The binder covers a small, mostly nonpolar patch on methylglyoxal synthase from a Chloroflexota bacterium. A leucine, two prolines, a methionine and a glycine lie close together where loop and helix meet, with polar side chains at the margin. All structures and binding outcomes described here come from computer prediction, not from measurement.

The target sequence is: MDAMESPKPLRIALISHDPQKQAMREWAVWNRGLLSRARICATGHTGKIVAEATGLEVRLLLPGPMGGDAQIAAMIAHKELDLVVFFWDPLGTQPHAADVRSLIRLAVLHDVAIACNRRTADLLVTSTMLGETGGVPASPIA

The starting design, a minibinder of 83 residues, is: SPSFSPEAVDELEDLRREARALSPDPNASELFARAVNALKAGVEEDYELTRDVVRQVLQVRGLASLFSDAAVDRLIEAMKSYN

Here is the predicted structure of the unmutated complex.
């Protein structure tokens, strides 16, 4: 039995602001092998770019302006995701951009792994601790 | 600036009234208007509005169970006039 192989596919959400979509595309192509073993959902345009570039099956959520970030937020709150890769634009003020603060806050609150740049996403997607068997044991909260 | 055809305005108003009539939520008309605004944003980005997409937009606003597939198709058709 391969101890590195999960019996369930990892559940990964992909979301990016427009200026970061090329970085997301490149990251997904680079990690295609690992991503091929995952269940991937993504916000609309991000998901189309990734699916086209990698040939992988991607479940398309709504684009951000239509509610895609709210969909990912709900998945975080319900513990339906193992990893969120969120390449947000640190210089952007777009009115329909995903709510960076809110999504990161929810990942922190619910202890869901989140990567906001390529370096971190590479480290997390290769980790044997990702998913239900990984992570630092949580302290009991009173 | 972008607008709907007169026929689409009538259809959207009919759908809004149906949502209000079927929903116990006193904010159903406002939630429907928010759903239409989200769909307008999708059209402005040239995003394809399939049944699945429209149901997700409605679901985010708690309206999905109120609309039959036929009603969803009517909403999709109305959105095609948005220009």
């Amino acid at each position: 039995m391969d101890a590195m192989e999960s019996p369930k596919p990892l559940r990964i959400a992909l979301i990016s602001h427009d200026p970061q979509k090329q970085a997301m595309r490149e990251w997904a192509v680079w990690n295609r092998g690992l991503l091929s073993r995952a269940r991937i959902c993504a916000t609309g345009h991000t998901g189309k770019i990734v699916a086209e570039a990698t040939g992988l099956e991607v479940r398309l959520l709504l684009p951000g302006p239509m509610g895609g970030d709210a969909q990912i937020a709900a998945m975080i709150a319900h513990k339906e995701l193992d990893l969120v890769v969120f390449f947000w634009d640190p210089l952007g003020t777009q009115p329909h951009a995903a709510d960076v603060r809110s999504l990161i806050r929810l990942a922190v609150l619910h202890d869901v792994a989140i990567a906001c740049n390529r370096r971190t996403a590479d480290l997390l997607v290769t980790s044997t601790m990702l998913g239900e068997t990984g992570g630092v044991p949580a302290s009991p909260i009173a | 600036s972008p607008s709907f055809s007169p026929e689409a305005v009538d259809e959207l108003e009919d759908l809004r009234r149906e949502a209000r009539a079927l929903s116990p939520d006193p904010n159903a008309s406002e939630l429907f208007a928010r759903a239409v605004n989200a769909l307008k944003a999708g059209v402005e980005e040239d995003y394809e509005l399939t049944r699945d997409v429209v149901r997700q937009v409605l679901q985010v606003r708690g309206l999905a169970s109120l609309f039959s597939d036929a009603a969803v198709d009517r909403l999709i058709e109305a959105m095609k006039s948005y220009n």

Four binder residues make the main starting contacts. A38, in helix 2, rests against target M66. Y47, in the following loop, lies against target P63 and M66. In helix 3, V57 meets target L62 and M66, while Q56 leans on target L62 and donates or accepts a hydrogen bond with target Q71. Each variant is built on the running best and compared with it, and mutated positions always belong to the binder.

The first variant changes A to E at position 38 and Q to G at position 56. Predicted binding is greatly reduced, and no reliable bound arrangement emerges. Glutamate brings a charge to the site beside nonpolar target M66, while glycine removes the side chain that reached target L62 and Q71. Either could be costly.

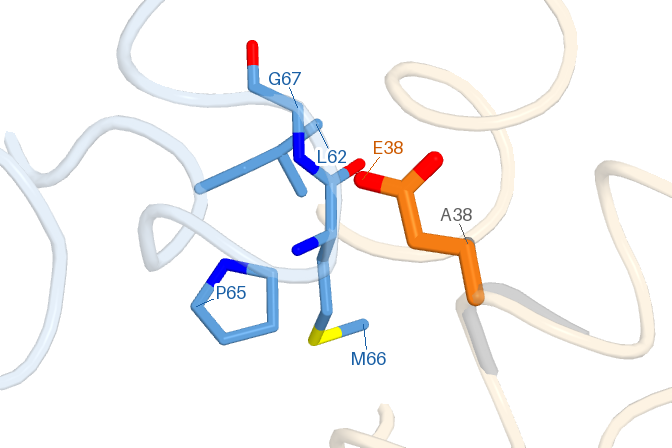
A to E at position 38, overlaid on the earlier pose near target L62, P65, M66 and G67, with the old side chain gray, the new one orange and target residues blue. The close-ups each come from a single predicted structure, whose polar contacts are dashed; a bond that most other predictions lack is treated as absent in the text.

With G to A at position 42 and R to N at position 61, the predicted effect is strongly negative. Both original residues, in helices 2 and 3 respectively, only graze target M66, yet the variant cannot be placed with confidence. Such light contacts do not explain the loss.

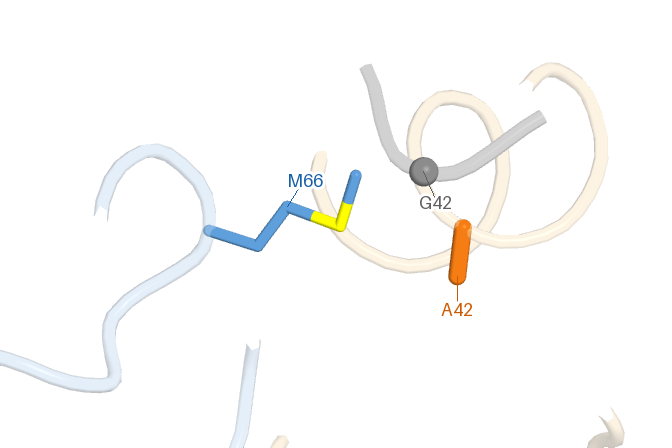
G to A at position 42, beside target M66.

Pairing Q to Y at position 56 with V to A at position 57 is computed to be highly unfavorable. The binding mode becomes uncertain. Tyrosine may be unable to reproduce the glutamine's hydrogen bond to target Q71, and alanine offers less surface than valine to target L62 and M66.

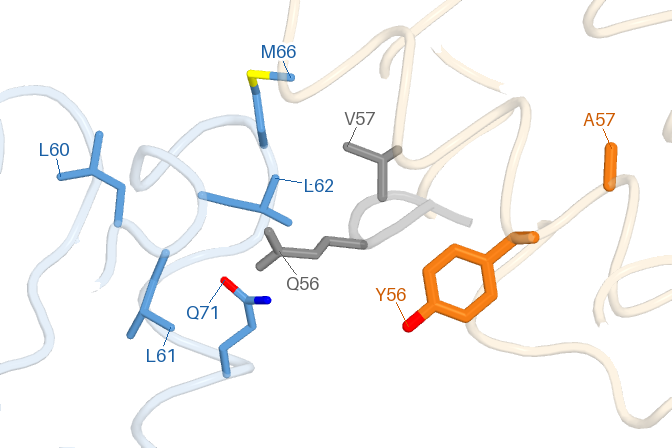
The mutations at positions 56 and 57, overlaid on the earlier pose near target L62, M66 and Q71.

Next come Q to S at position 56 and V to F at position 60, and the variant is far inferior by the computed score. It has no dependable docking position. Serine is probably too short to reach target Q71. V60, in helix 3, brushes target L62, G67, A70 and Q71, where a rigid ring might not fit.

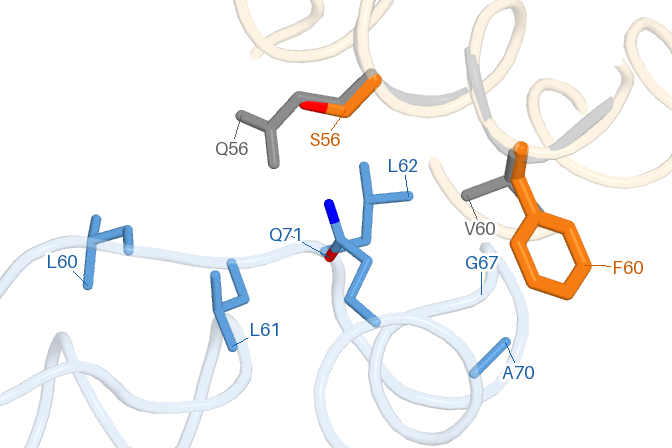
The mutations at positions 56 and 60, overlaid on the earlier pose near target L62, G67, A70 and Q71.

Changing A to M at position 38 and Q to H at position 56 sharply reduces predicted binding. The complex is again poorly defined. Methionine suits target M66 chemically, and histidine can form hydrogen bonds, but its ring holds the polar atoms differently from glutamine. Matching chemistry may not be enough without matching geometry.

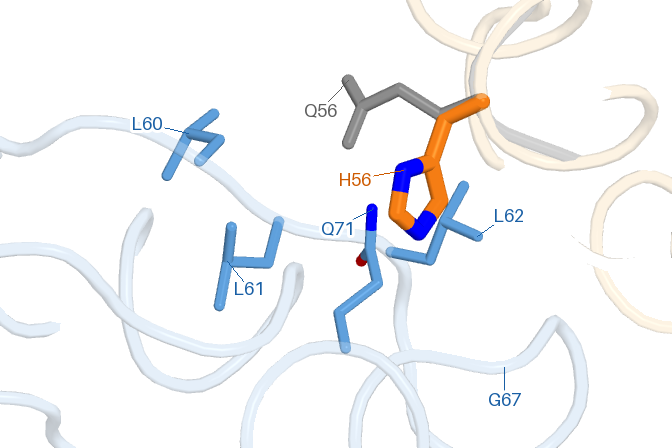
Q to H at position 56, overlaid on the earlier pose near target L62 and Q71.

For A to V at position 38 with E to Q at position 48, the predicted effect is large and negative. No convincing complex is modelled. Valine branches close to the backbone, which could be awkward in a helix facing target M66. E48, in the loop, has no lasting target contact, so any effect of removing its charge is presumably indirect.

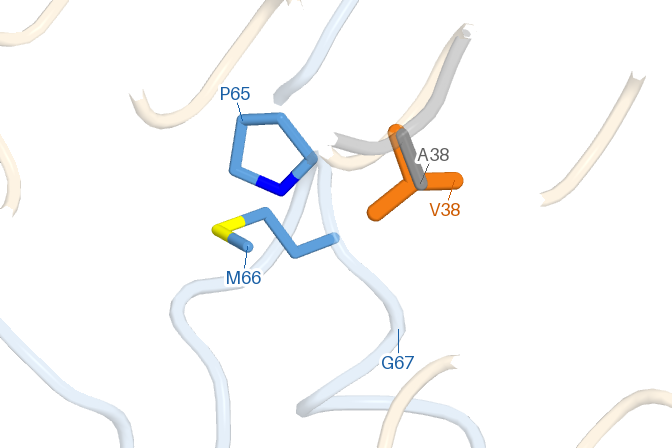
A to V at position 38, overlaid on the earlier pose near target P65, M66 and G67.

Another variant combines E to Q at position 48 with V to Y at position 60, and predicted binding is much reduced. Its placement is unresolved. Like phenylalanine, tyrosine may crowd the surface around target G67 and A70, although the mutation at position 48 could equally be responsible.

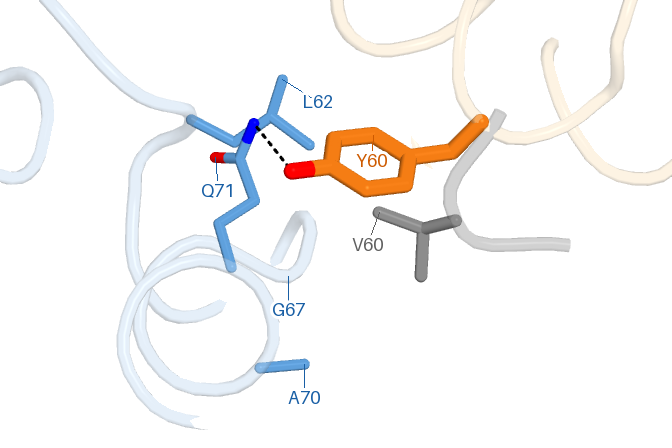
V to Y at position 60, near target L62, G67, A70 and Q71.

G to S at position 42, together with L to F at position 49, is computed to be very unfavorable. G42 and the loop residue L49 both skim target M66, and the variant finds no settled orientation. Both replacements are larger, so crowding around the methionine is one possible cause.

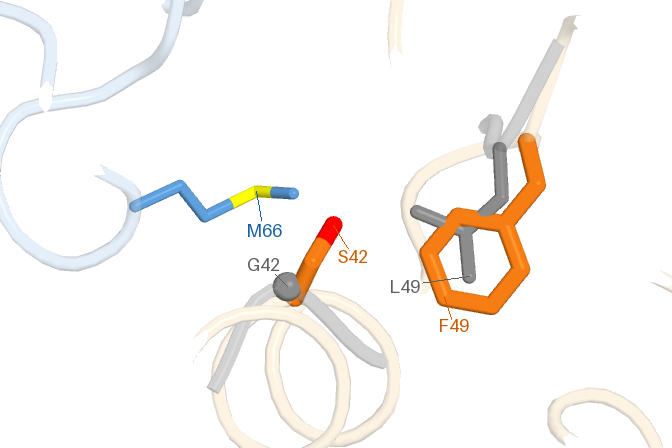
The mutations at positions 42 and 49, overlaid on the earlier pose beside target M66.

With E to D at position 45 and L to S at position 49, the design is far inferior by the computed score. Its binding mode is unclear. E45, in helix 2, lightly touches target P63 and P65, and aspartate draws its charge closer to the backbone. Serine removes nonpolar surface near target M66.

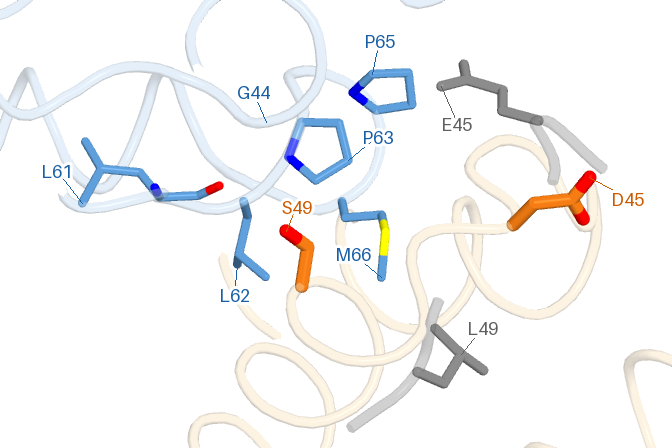
The mutations at positions 45 and 49, overlaid on the earlier pose near target P63, P65 and M66.

Mutating Y to H at position 47 and L to I at position 49 reduces predicted binding. The variant lacks a trustworthy placement. Histidine is smaller and more polar than tyrosine and may cover target P63 and M66 less well, while isoleucine reshapes the adjacent light contact with M66.

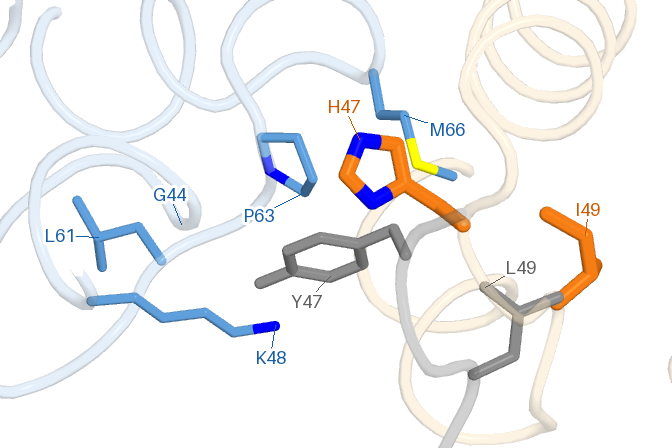
The mutations at positions 47 and 49, near target P63 and M66.

When Y to S at position 47 accompanies V to F at position 53, the predicted effect is strongly negative. No firm docking results. Serine gives up the ring that covered target P63 and M66, and phenylalanine adds bulk where V53, in helix 3, just reached target L62 and M66. The starting design remains the running best.

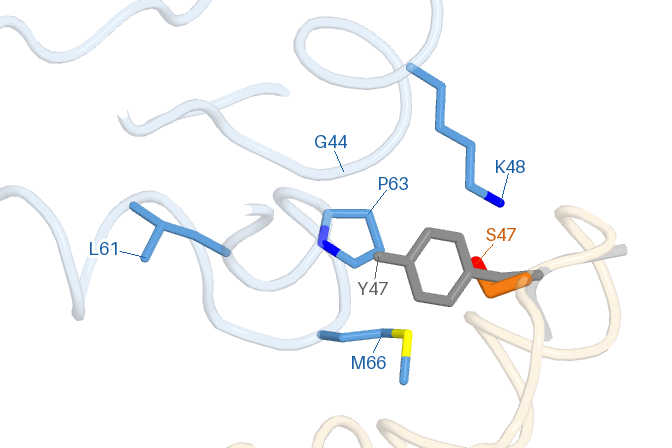
Y to S at position 47, overlaid on the earlier pose near target P63 and M66.

A to S at position 38 with K to R at position 40 improves predicted binding. Serine keeps the contact with target M66, and binder A41 now settles against target P65. Position 40, also in helix 2, has no steady target contact before or after. The gain may reflect closer seating of this helix, though neither mutation is tested alone. Both are carried forward.

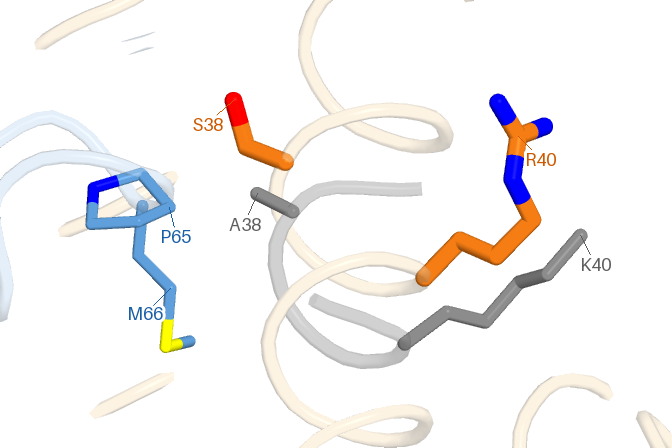
The mutations at positions 38 and 40, with target P65 and M66.

On this background, S to Y at position 38 and V to I at position 60 are computed to be favorable. Serine met only target M66, whereas tyrosine spreads across P65, M66 and G67. Isoleucine turns valine's scattered, faint contacts into firm packing against target G67 and Q71. Proline rings and the exposed backbone of glycine are good partners for broad or nonpolar side chains, so both mutations plausibly contribute. This variant becomes the running best.

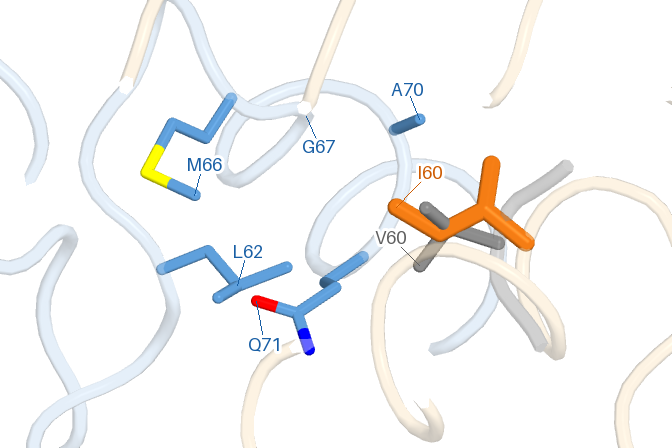
V to I at position 60, near target L62, M66, G67, A70 and Q71.

The combination of E to D at position 45 and L to R at position 49 greatly reduces predicted binding. The complex is no longer well defined. E45 now lies at the edge of target H45 and P65, which aspartate may be too short to reach, and arginine puts a charge near target M66.

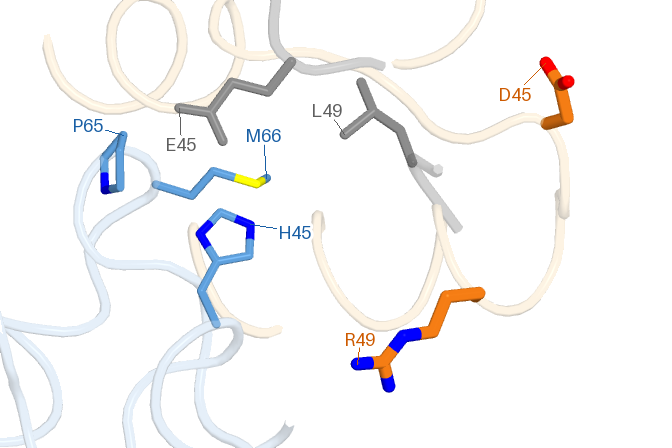
The mutations at positions 45 and 49, overlaid on the earlier pose near target H45, P65 and M66.

For S to A at position 29 and Y to G at position 38, the predicted effect is markedly negative. Position 29, in helix 2, makes no steady target contact in either form. Glycine only grazes target P65 and M66 and no longer meets G67, so loss of the ring is the likelier cause.

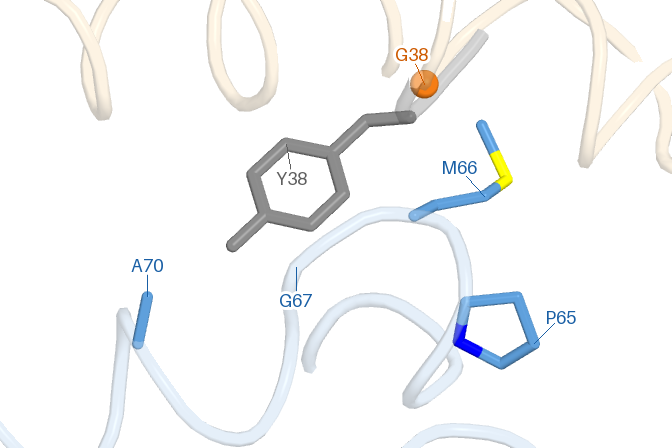
Y to G at position 38, near target P65, M66, G67 and A70.

E to D at position 45 paired with I to A at position 60 is computed to be highly unfavorable. The binder cannot be reliably positioned. Alanine probably leaves a gap over target G67 and Q71, and aspartate again shortens the reach toward target H45.

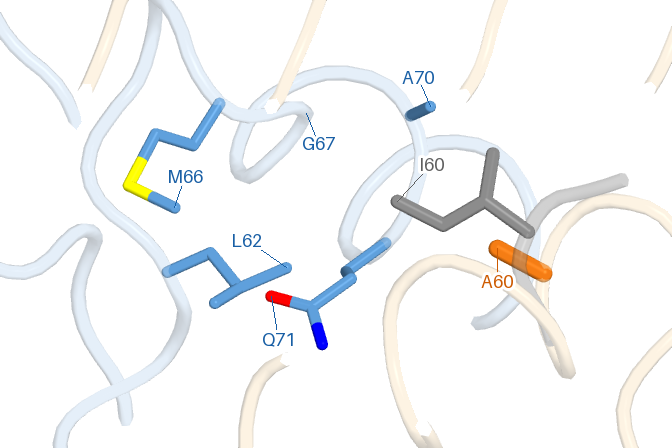
I to A at position 60, overlaid on the earlier pose near target G67, A70 and Q71.

With R to E at position 20 and N to D at position 37, the variant is superior by the computed score. Neither site, in helices 1 and 2 respectively, has a steady target contact before or after, so direct contacts offer no explanation. The added negative charge might act at a distance or through the binder's fold. Both mutations join the running best.

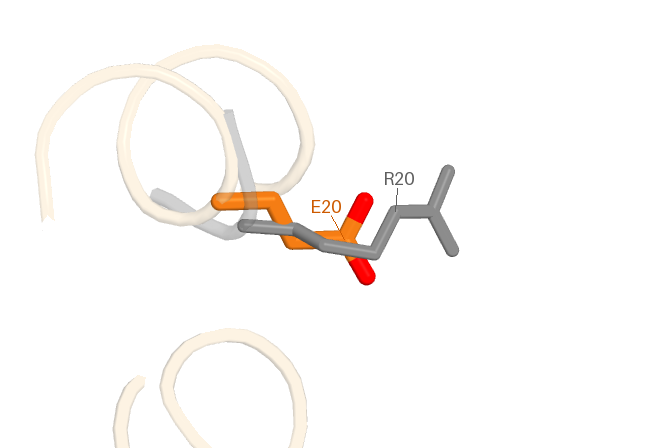
R to E at position 20, with no target residue close enough to be drawn.

Changing Y to R at position 38 and Y to L at position 47 leaves predicted binding much reduced. Arginine forms a hydrogen bond to the backbone of target P65 and still meets M66, but loses G67. Leucine retains contact with target P63 and M66. Elsewhere, binder L49 and V53 close in on target M66, and binder A41 leaves target P65. Binder E45 gains packing against that proline but loses the hydrogen bond to target H45 that it makes in the running best. The new contacts apparently do not make up for those lost.

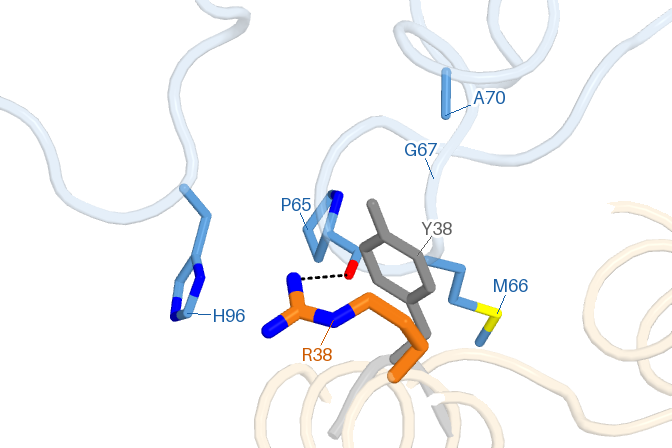
Y to R at position 38, near target P65, M66, G67, A70 and H96.

Y to G at position 38 with Q to E at position 56 has a strongly negative predicted effect. Glycine again barely reaches target P65 and M66. Glutamate preserves the hydrogen bond to target Q71 but not the packing against L62. Keeping that bond is evidently insufficient when nonpolar contact is lost at both positions.

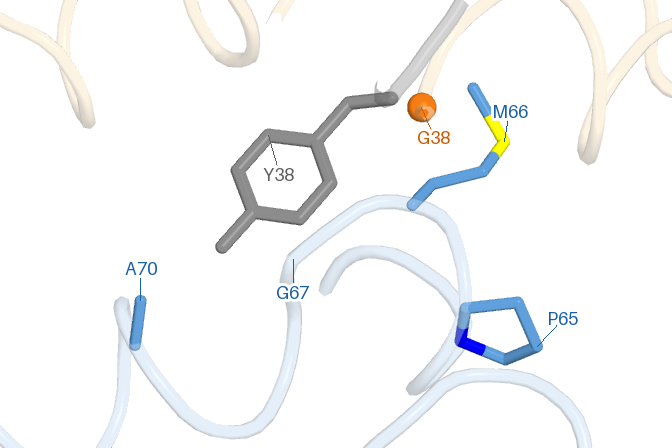
Y to G at position 38, near target P65, M66, G67 and A70.

The best design overall carries five mutations: R to E at position 20, N to D at position 37, A to Y at position 38, K to R at position 40 and V to I at position 60. Its predicted binding is greatly improved over the start, and its interface is modelled with confidence.

Its sequence is: SPSFSPEAVDELEDLRREAEALSPDPNASELFARAVDYLRAGVEEDYELTRDVVRQVLQIRGLASLFSDAAVDRLIEAMKSYN

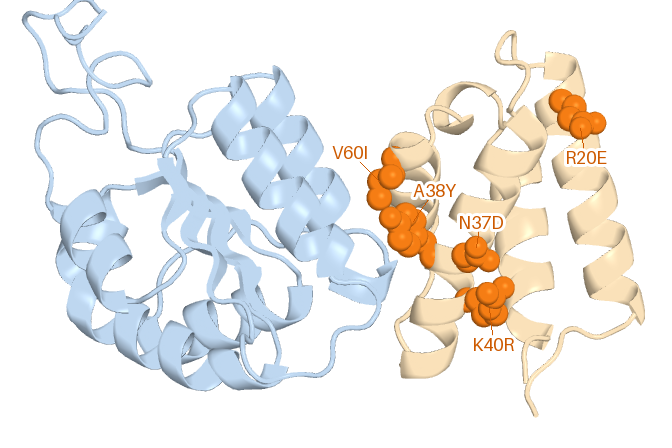
The whole final complex, with the target pale blue, the binder pale orange and side chains that differ from the start as orange spheres.

For this target, the predictions favor close nonpolar coverage of the stretch from L62 to G67, flanked by two hydrogen bonds. On the binder, they favor a broad ring at position 38 over target P65, M66 and G67, and another at position 47 over target P63 and M66, with tyrosine filling both roles. Small A41 sits against target P65, V57 against target L62, and the medium-sized, branched I60 against target G67 and Q71. At the margins, E45 bonds to target H45, and Q56 both bonds to target Q71 and covers L62.

The predictions disfavor glycine or a charged residue at position 38, aromatic rings or alanine at position 60, aspartate at position 45, and every replacement tried at positions 42, 47, 49 and 56. Because mutations always come in pairs, these preferences are inferences from combinations, and none is established for a single position alone.